Researcher: The binder covers a patch of strands and adjoining loops on a DUF4397 domain-containing protein from Bacteroidales.

The target sequence is: MRTFLKIGLCLLLAAGFFACEKDETPTTGRVKVSCKSSDGLKSFIIYTDVEPPKNIIYTKENPQDNFSVDFNPGNYIYTFVKSSGTSSGLEMFQIRAGRTTKISYNNGSPTIDY

The starting design, a helical minibinder of 86 residues, is: MRELMRRFFREHPDQVRFVARLFRRGDRASAERLLAELRRDGYSEDEIAVLLAVAKENLGAQFERLGADGFVERNADRLERAVAAQ

Folding the sequences together gives this model.
């Protein structure tokens, strides 16, 4: 199912007018995550914005370099987990349609830029 | 202004919650960067002023409890004064 949705989404973007409302407003936003292999990261995790956060919607295993992922607009919570098991803590962030939110691990002191 | 607040809080409750939470947690710099980006996304100066008023008055928790219509009913005069003072 997810594979077919990804292919369908690509075709929709190429065609420019199926299924989506005919304005040019983007429907998803992007988060770019900056990190390095030397950071010793086991995972990067995104949760839905529910307190306490328990619903994982994305996990990047063993991030070794910068990566990005697209999500529906909305509020989310992230954390970095080191190979030691120590987390950077839970931090909230926002995805806006057609925009990129930037999260940097920054040597264990994560930063965010909108 | 009251009708603008009612419509805005109904249409963008997640923005109200997020900006208020950033201010409460002391992450004012991130909130101010987001407010600047919302101008680029087409939010009006009045909408941005209202978001800032909710955050500065520390009303985010009340917004969560009452929802858009109840929040406006209780706080419209206060928020209008806070916006005007900016």
């Amino acid at each position: 199912m997810r594979t077919f949705l990804k292919i369908g989404l690509c075709l929709l973007l190429a065609a420019g007018f199926f299924a989506c409302e005919k304005d040019e407003t983007p429907t998803t936003g992007r988060v770019k995550v900056s990190c390095k292999s030397s950071d010793g990261l086991k995972s990067f995790i995104i949760y839905t914005d529910v307190e306490p956060p328990k619903n994982i919607i994305y996990t990047k295993e063993n991030p070794q370099d910068n990566f990005s992922v697209d999500f529906n607009p909305g509020n989310y919570i992230y954390t970095f987990v080191k190979s030691s098991g120590t987390s950077s803590g839970l931090e909230m962030f926002q995805i806006r349609a057609g925009r990129t939110t930037k999260i940097s691990y920054n040597n264990g002191s994560p930063t965010i830029d909108y | 202004m009251r009708e603008l607040m009612r419509r805005f809080f109904r249409e963008h409750p997640d923005q109200v919650r997020f900006v208020a939470r950033l201010f409460r947690r002391g992450d004012r710099a991130s909130a101010e960067r987001l407010l600047a980006e919302l101008r680029r996304d087409g939010y009006s100066e009045d909408e941005i002023a209202v978001l800032l008023a909710v955050a500065k008055e520390n009303l985010g928790a009340q917004f969560e409890r009452l929802g858009a219509d109840g929040f406006v009913e209780r706080n419209a005069d206060r928020l209008e004064r806070a916006v005007a003072a900016q």

How do they meet?

Modeller: All structures and outcomes here are computed rather than measured. On the binder's helix 2, Phe18 lies against target Asn75, Met92, Phe93 and Gln94, while Arg21, Leu22 and Arg25 gather around target Met92. On its helix 3, Leu34 rests against target Gln94 and Tyr114, and the acidic Glu37 and Asp41 face a basic patch formed by target Arg96 and Arg99.

Researcher: What happens on changing the binder's Phe18 to Val and Leu38 to Met?

Modeller: Predicted affinity falls sharply, and the mutant has no reliable placement on the target. Valine probably cannot cover the strand surface that the phenylalanine ring spans. Leu38, in helix 3, only grazes target Arg96, though its replacement may contribute too.

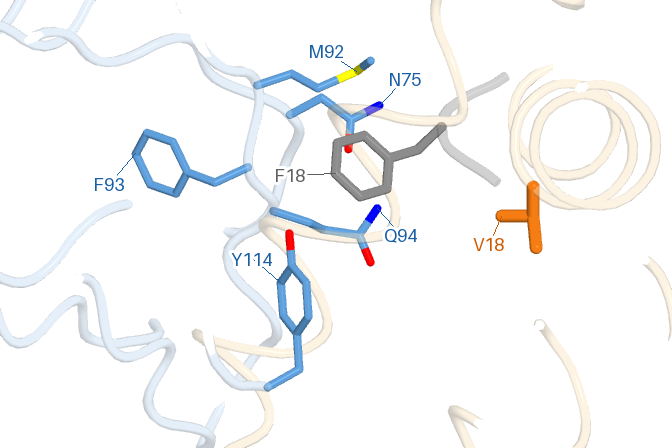
Phe18 to Val, with the old side chain gray, the new one orange, and target residues, including Met92, Phe93 and Gln94, blue. In every panel, a dashed line is a polar contact in that particular model; a bond that most other predictions lack is treated as absent in the text.

Researcher: And Leu34 to Arg with Asp41 to Glu, both in helix 3?

Modeller: This mutant ranks lower than the start. Its pose is uncertain, but arginine would put a charge where leucine fits against target Gln94 and Tyr114. Glutamate keeps the charge that pairs Asp41 with target Arg96 and Arg99, yet may reach too far.

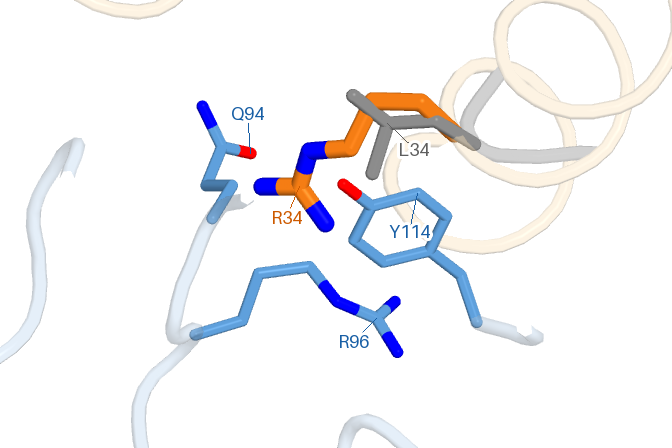
Leu34 to Arg, beside target Gln94, Arg96 and Tyr114.

Researcher: What about Arg40 to Gln with Asp41 to Glu?

Modeller: The pair is predicted to be strongly deleterious. In the start, Arg40 makes a backbone hydrogen bond to target Arg99, next to the salt bridges of Asp41. That corner may be disturbed, although no dependable pose shows how.

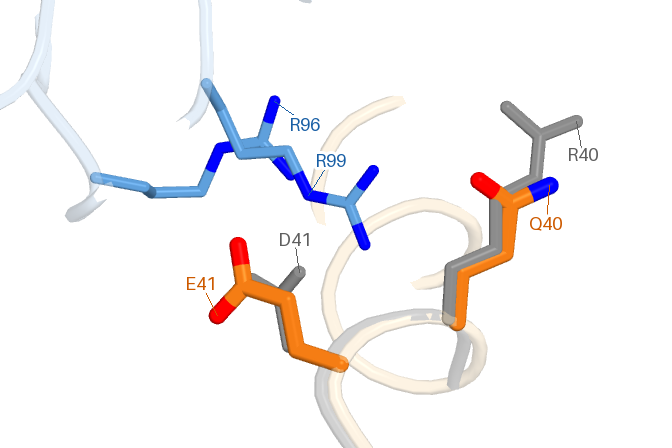
Arg40 to Gln and Asp41 to Glu, with target Arg96 and Arg99.

Researcher: How do Phe9 to Leu and Ala36 to Arg fare?

Modeller: Predicted affinity rises, and this becomes the working design, on which further changes are made. Neither position, in helices 1 and 3 respectively, holds a lasting target contact before or after. Binder Arg25 switches its salt bridge from target Glu51 to Glu91, but the contacts do not clearly explain the gain.

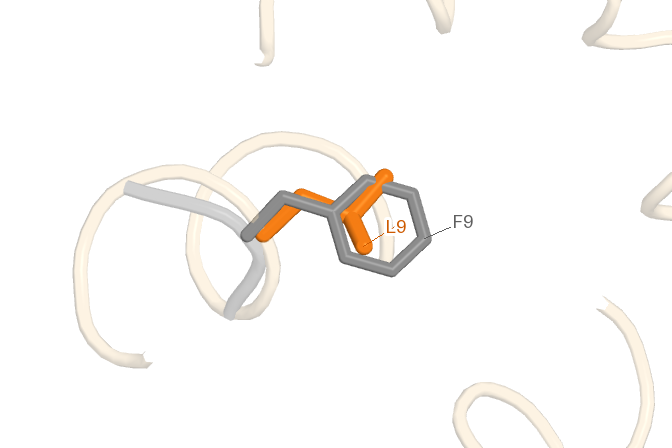
Phe9 to Leu, with no target residue near enough to draw.

Researcher: What does Arg21 to Met do?

Modeller: It is computed to be unfavorable. Methionine still touches target Met92 but cannot form arginine's salt bridge with target Asp49. Binder Leu22 and Arg25 also lose their packing against Met92, suggesting that the charge pair helps seat this stretch of helix 2.

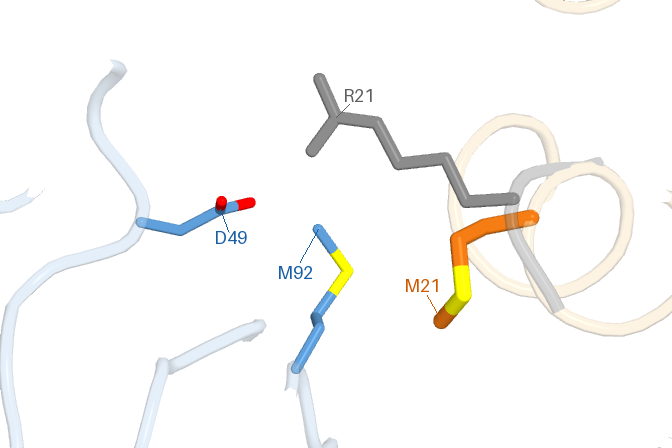
Arg21 to Met, beside target Asp49 and Met92.

Researcher: And Ser30 to Gln, in helix 3?

Modeller: This mutant is predicted to bind better and becomes the working design. Serine scarcely reaches target Ile112 and Tyr114. Glutamine lies against both and hydrogen-bonds to Tyr114 and the backbone of target Met92. Its extra length and its amide, which can both donate and accept hydrogen bonds, apparently let it bridge the site.

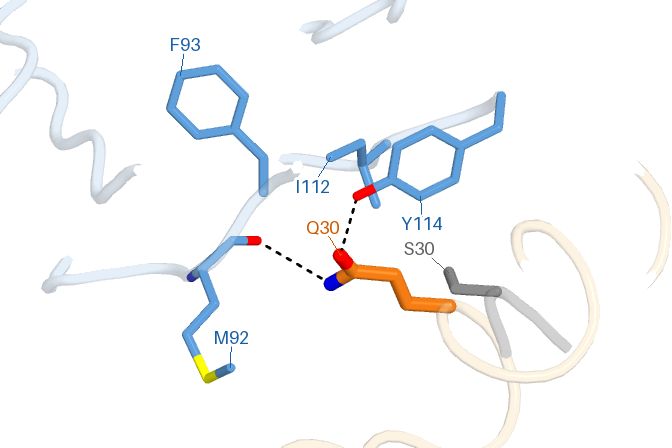
Ser30 to Gln, among target Met92, Phe93, Ile112 and Tyr114.

Researcher: What comes of Glu32 to Arg with Glu45 to Asp?

Modeller: They are predicted to be neutral and are not kept. These positions, in helices 3 and 4, have no persistent contact with the target in either form, which may be why even a charge reversal is tolerated.

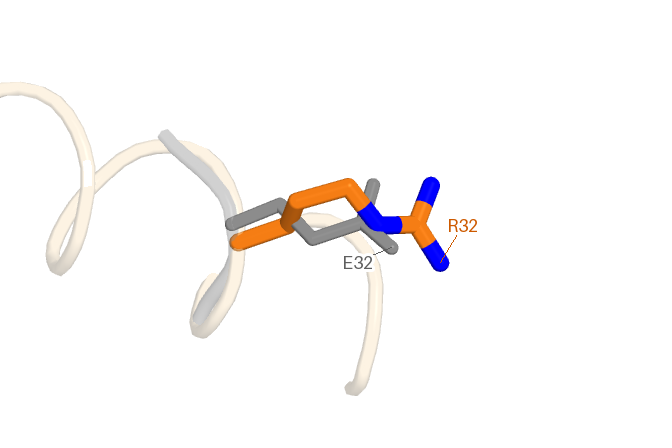
Glu32 to Arg, with no target residue in drawing range.

Researcher: How about Phe18 to Tyr and Gln30 to Tyr?

Modeller: The mutant ranks far lower than the working design. Tyr18 keeps the old ring's contacts and adds packing and a hydrogen bond to target Tyr114. Tyr30, however, retains only target Ile112, losing glutamine's hydrogen bonds, and binder Leu22 comes away from target Met92. The losses plausibly outweigh the gain, though neither change is isolated.

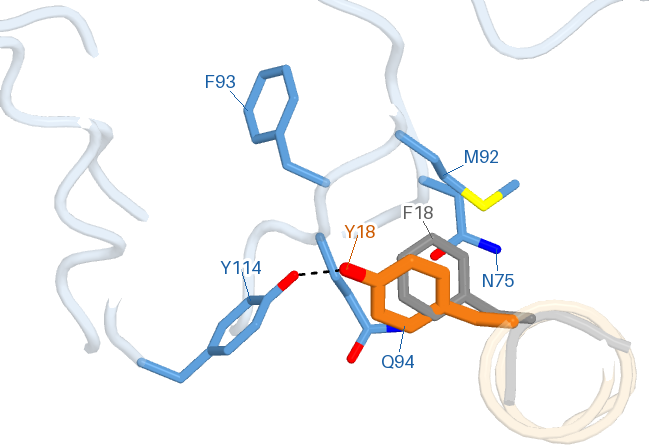
Phe18 to Tyr, with target Asn75, Met92, Phe93, Gln94 and Tyr114.

Researcher: And Leu34 to Phe with Glu37 to Lys?

Modeller: Predicted affinity falls steeply. Phe34 keeps leucine's partners, target Gln94 and Tyr114. Lys37 stays against Tyr114 and hydrogen-bonds to its backbone, but loses glutamate's contact with target Arg96, while binder Arg33 stops packing against target Asp113. A positive charge near the basic patch may be unwelcome, or the larger ring may shift helix 3.

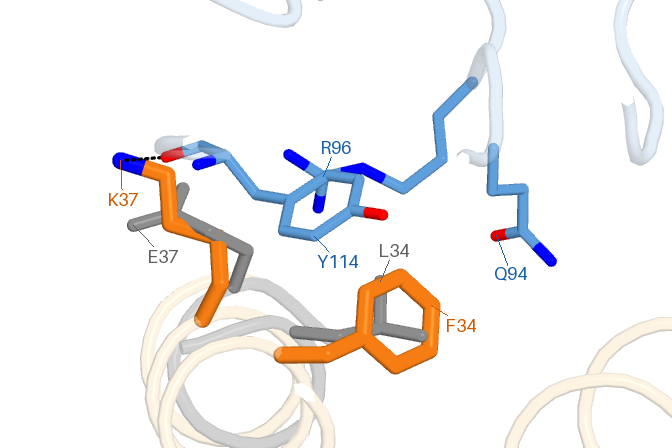
Leu34 to Phe and Glu37 to Lys, beside target Gln94, Arg96 and Tyr114.

Researcher: What about Asp27 to Asn, in the loop between helices 2 and 3?

Modeller: Predicted affinity is essentially unchanged, so Asp27 stays. The aspartate sits near the likewise negative target Glu91, which asparagine only brushes. Any repulsion there seems to cost little.

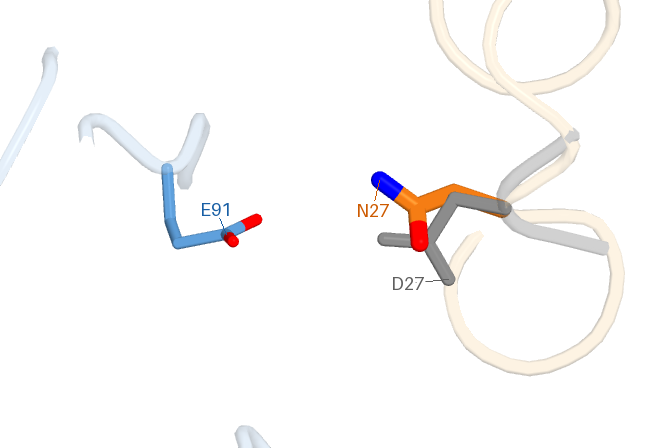
Asp27 to Asn, near target Glu91.

Researcher: What follows from Gln30 to Ser with Glu32 to Arg?

Modeller: This mutant is predicted to bind much worse. Serine gives up the hydrogen bonds to target Met92 and Tyr114 and most of the packing. Position 32 still makes no lasting contact, and its arginine appears in an earlier neutral pair, so losing Gln30 is the likely cause.

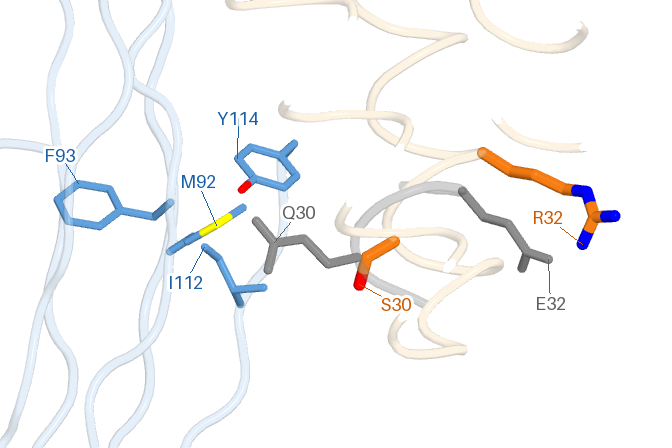
Gln30 to Ser and Glu32 to Arg, with target Met92, Ile112 and Tyr114.

Researcher: And Phe18 to Lys with Arg21 to Gln?

Modeller: Together they are computed to be highly unfavorable, leaving no trustworthy pose. Lysine would bring a charge onto the surface the ring covers, and glutamine cannot replace the salt bridge to target Asp49. Either could be responsible.

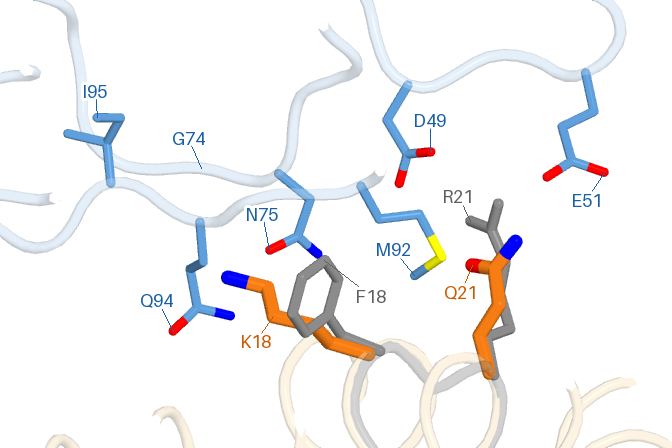
Phe18 to Lys and Arg21 to Gln, near target Asp49, Asn75, Met92 and Gln94.

Researcher: How does Phe18 to Leu with Arg25 to Lys compare?

Modeller: It ranks far lower, and its placement is unresolved. In the working design, Arg25 lies along target Met92 and hydrogen-bonds to the backbone of target Leu90. Leucine stays hydrophobic and lysine stays positive, so the flat ring, arginine's guanidinium group, or both seem to matter.

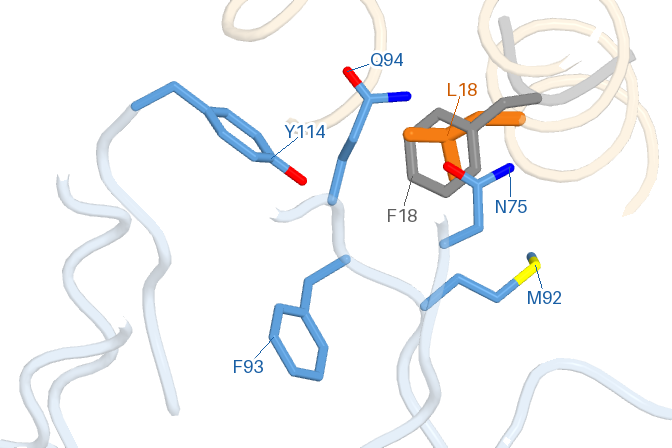
Phe18 to Leu, beside target Asn75, Met92, Phe93 and Gln94.

Researcher: What about Arg36 to Trp and Asp41 to Gly?

Modeller: There is a large fall in predicted affinity. Position 36 engages the target with neither side chain. Glycine loses Asp41's salt bridges to target Arg96 and Arg99 and may also loosen helix 3. Binder Glu37 picks up a salt bridge to Arg99, apparently without making up the difference.

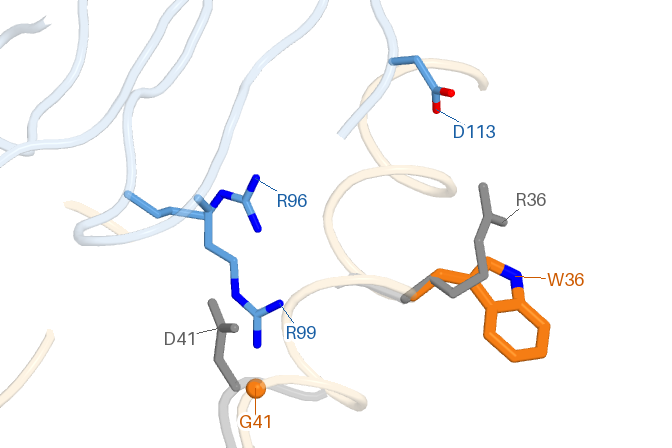
Arg36 to Trp and Asp41 to Gly, with target Arg96, Arg99 and Asp113.

Researcher: And Gln15 to Arg with Gln30 to Arg?

Modeller: The combination is predicted to be severely deleterious. Gln15, in helix 2, normally hydrogen-bonds to target Gln94, and Gln30 links target Met92 and Tyr114. Longer, charged side chains may not fit these sites, but the mutant's pose is too uncertain to tell.

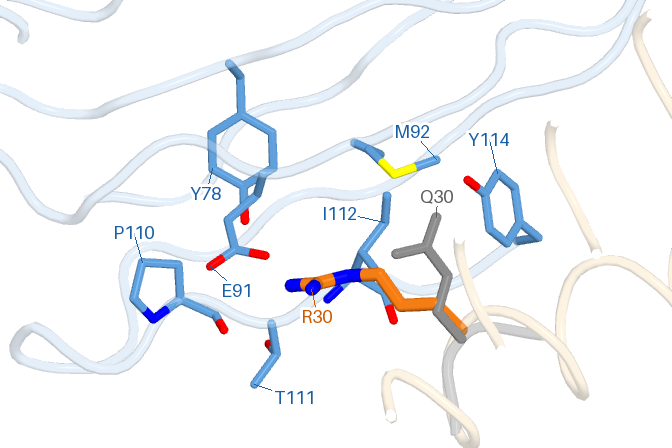
Gln30 to Arg, near target Glu91, Met92, Ile112 and Tyr114.

Researcher: What do Arg21 to Tyr and Gln30 to Tyr give?

Modeller: The mutant is predicted to bind worse. Tyr21 trades the salt bridge with target Asp49 for hydrogen bonds to target Glu91 and the Met92 backbone, while Tyr30 keeps only packing against target Tyr114. Binder Arg17 and Glu37 gain salt bridges to target Asp49 and Arg99, respectively. However, binder Leu22 and Arg25 lose their packing with Met92, as does binder Arg33 with target Asp113, so the new polar contacts seem to come with a looser fit.

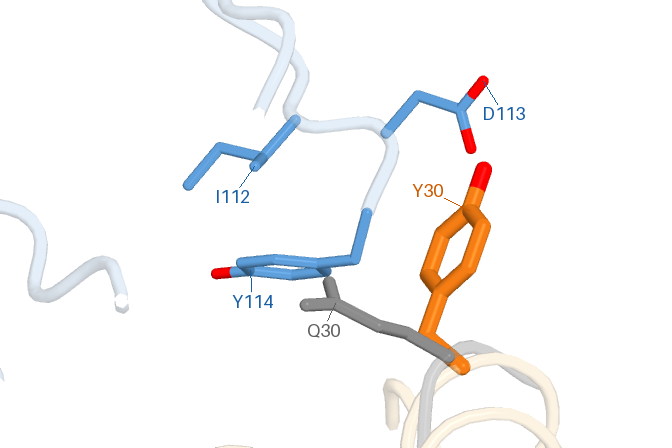
Gln30 to Tyr, beside target Ile112, Asp113 and Tyr114.

Researcher: How about Ile48 to Arg with Gly70 to Ala?

Modeller: This mutant ranks higher, and both changes enter the working design. Neither site, in helices 4 and 6, consistently touches the target before or after. Binder Glu37 exchanges packing against target Arg96 for a backbone hydrogen bond, and binder Arg40 gains one to target Arg99. Alanine generally favors a helix more than glycine does, so an effect through the fold is possible, but neither change can be credited alone.

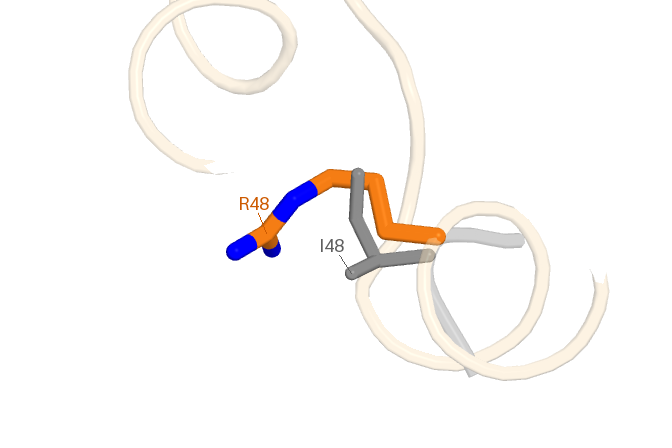
Ile48 to Arg, with no target residue close enough to show.

Researcher: And Arg25 to Thr with Gln30 to Phe?

Modeller: Predicted affinity falls far below that of the working design, and no clear pose emerges. Threonine is probably too short to reach the backbone of target Leu90, and a phenylalanine side chain cannot make glutamine's hydrogen bonds.

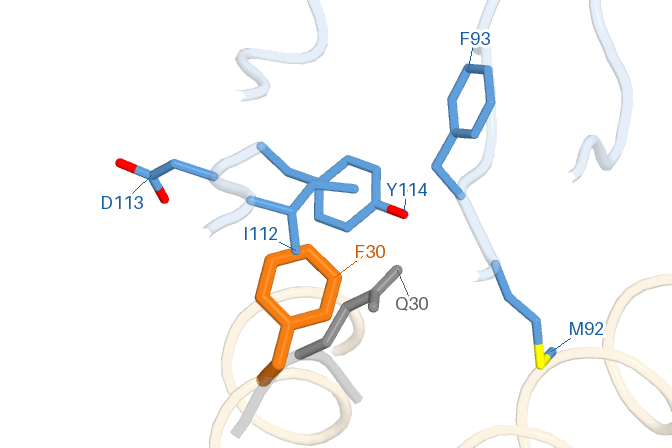
Gln30 to Phe, with target Met92, Ile112 and Tyr114.

Researcher: What about Phe18 to Leu with Arg25 to Gln?

Modeller: They are computed to be strongly unfavorable, again without a reliable pose. Leucine offers the target's strands less surface than the ring, and glutamine lacks arginine's reach toward target Leu90. Their separate effects remain unknown.

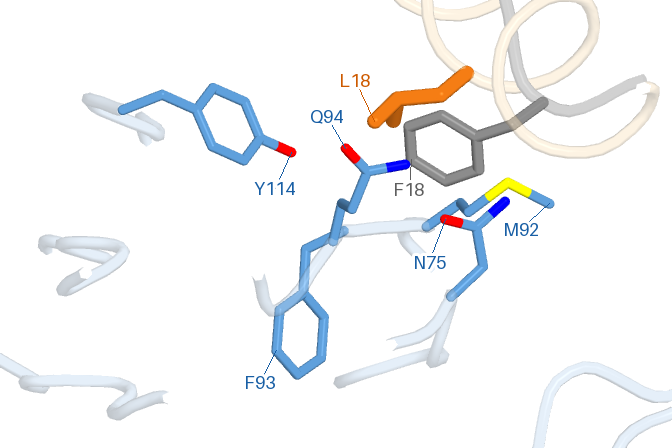
Phe18 to Leu, among target Asn75, Met92, Phe93, Gln94 and Tyr114.

Researcher: Which design ranks highest overall?

Modeller: The one carrying Phe9 to Leu, Ser30 to Gln, Ala36 to Arg, Ile48 to Arg and Gly70 to Ala. It is predicted to bind far better than the start, with a confidently modelled interface.

Its sequence is: MRELMRRFLREHPDQVRFVARLFRRGDRAQAERLLRELRRDGYSEDERAVLLAVAKENLGAQFERLGADAFVERNADRLERAVAAQ

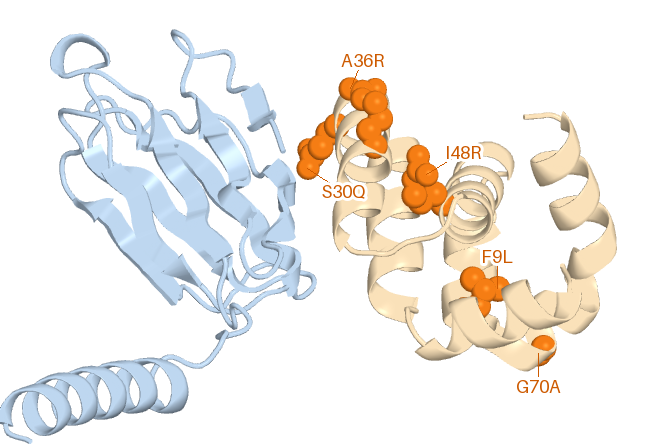
The final complex, with the target pale blue, the binder pale orange, and side chains that differ from the start as orange spheres.

Researcher: What does this target want from a binder?

Modeller: The predictions favor close packing around target Met92 and Tyr114, flanked by matching charges. On binder helix 2, that means phenylalanine at 18 across the strands, leucine at 22 against Met92, and arginines at 21 and 25 reaching target Asp49 and the Leu90 backbone. Glutamine at 15 adds a hydrogen bond to target Gln94.

On helix 3, they favor glutamine at 30, which both packs and hydrogen-bonds, leucine at 34, and glutamate at 37 and aspartate at 41 toward target Arg96 and Arg99. Single changes support Arg21 and Gln30 directly, while the other preferences rest on paired changes or contacts alone. Positions away from the interface can help too, for reasons the contacts leave open.

The predictions argue against replacing Phe18 or Arg25, putting a small, aromatic or positive side chain at 30, or disturbing the salt bridges of Arg21 and Asp41, even when the mutant gains new contacts elsewhere.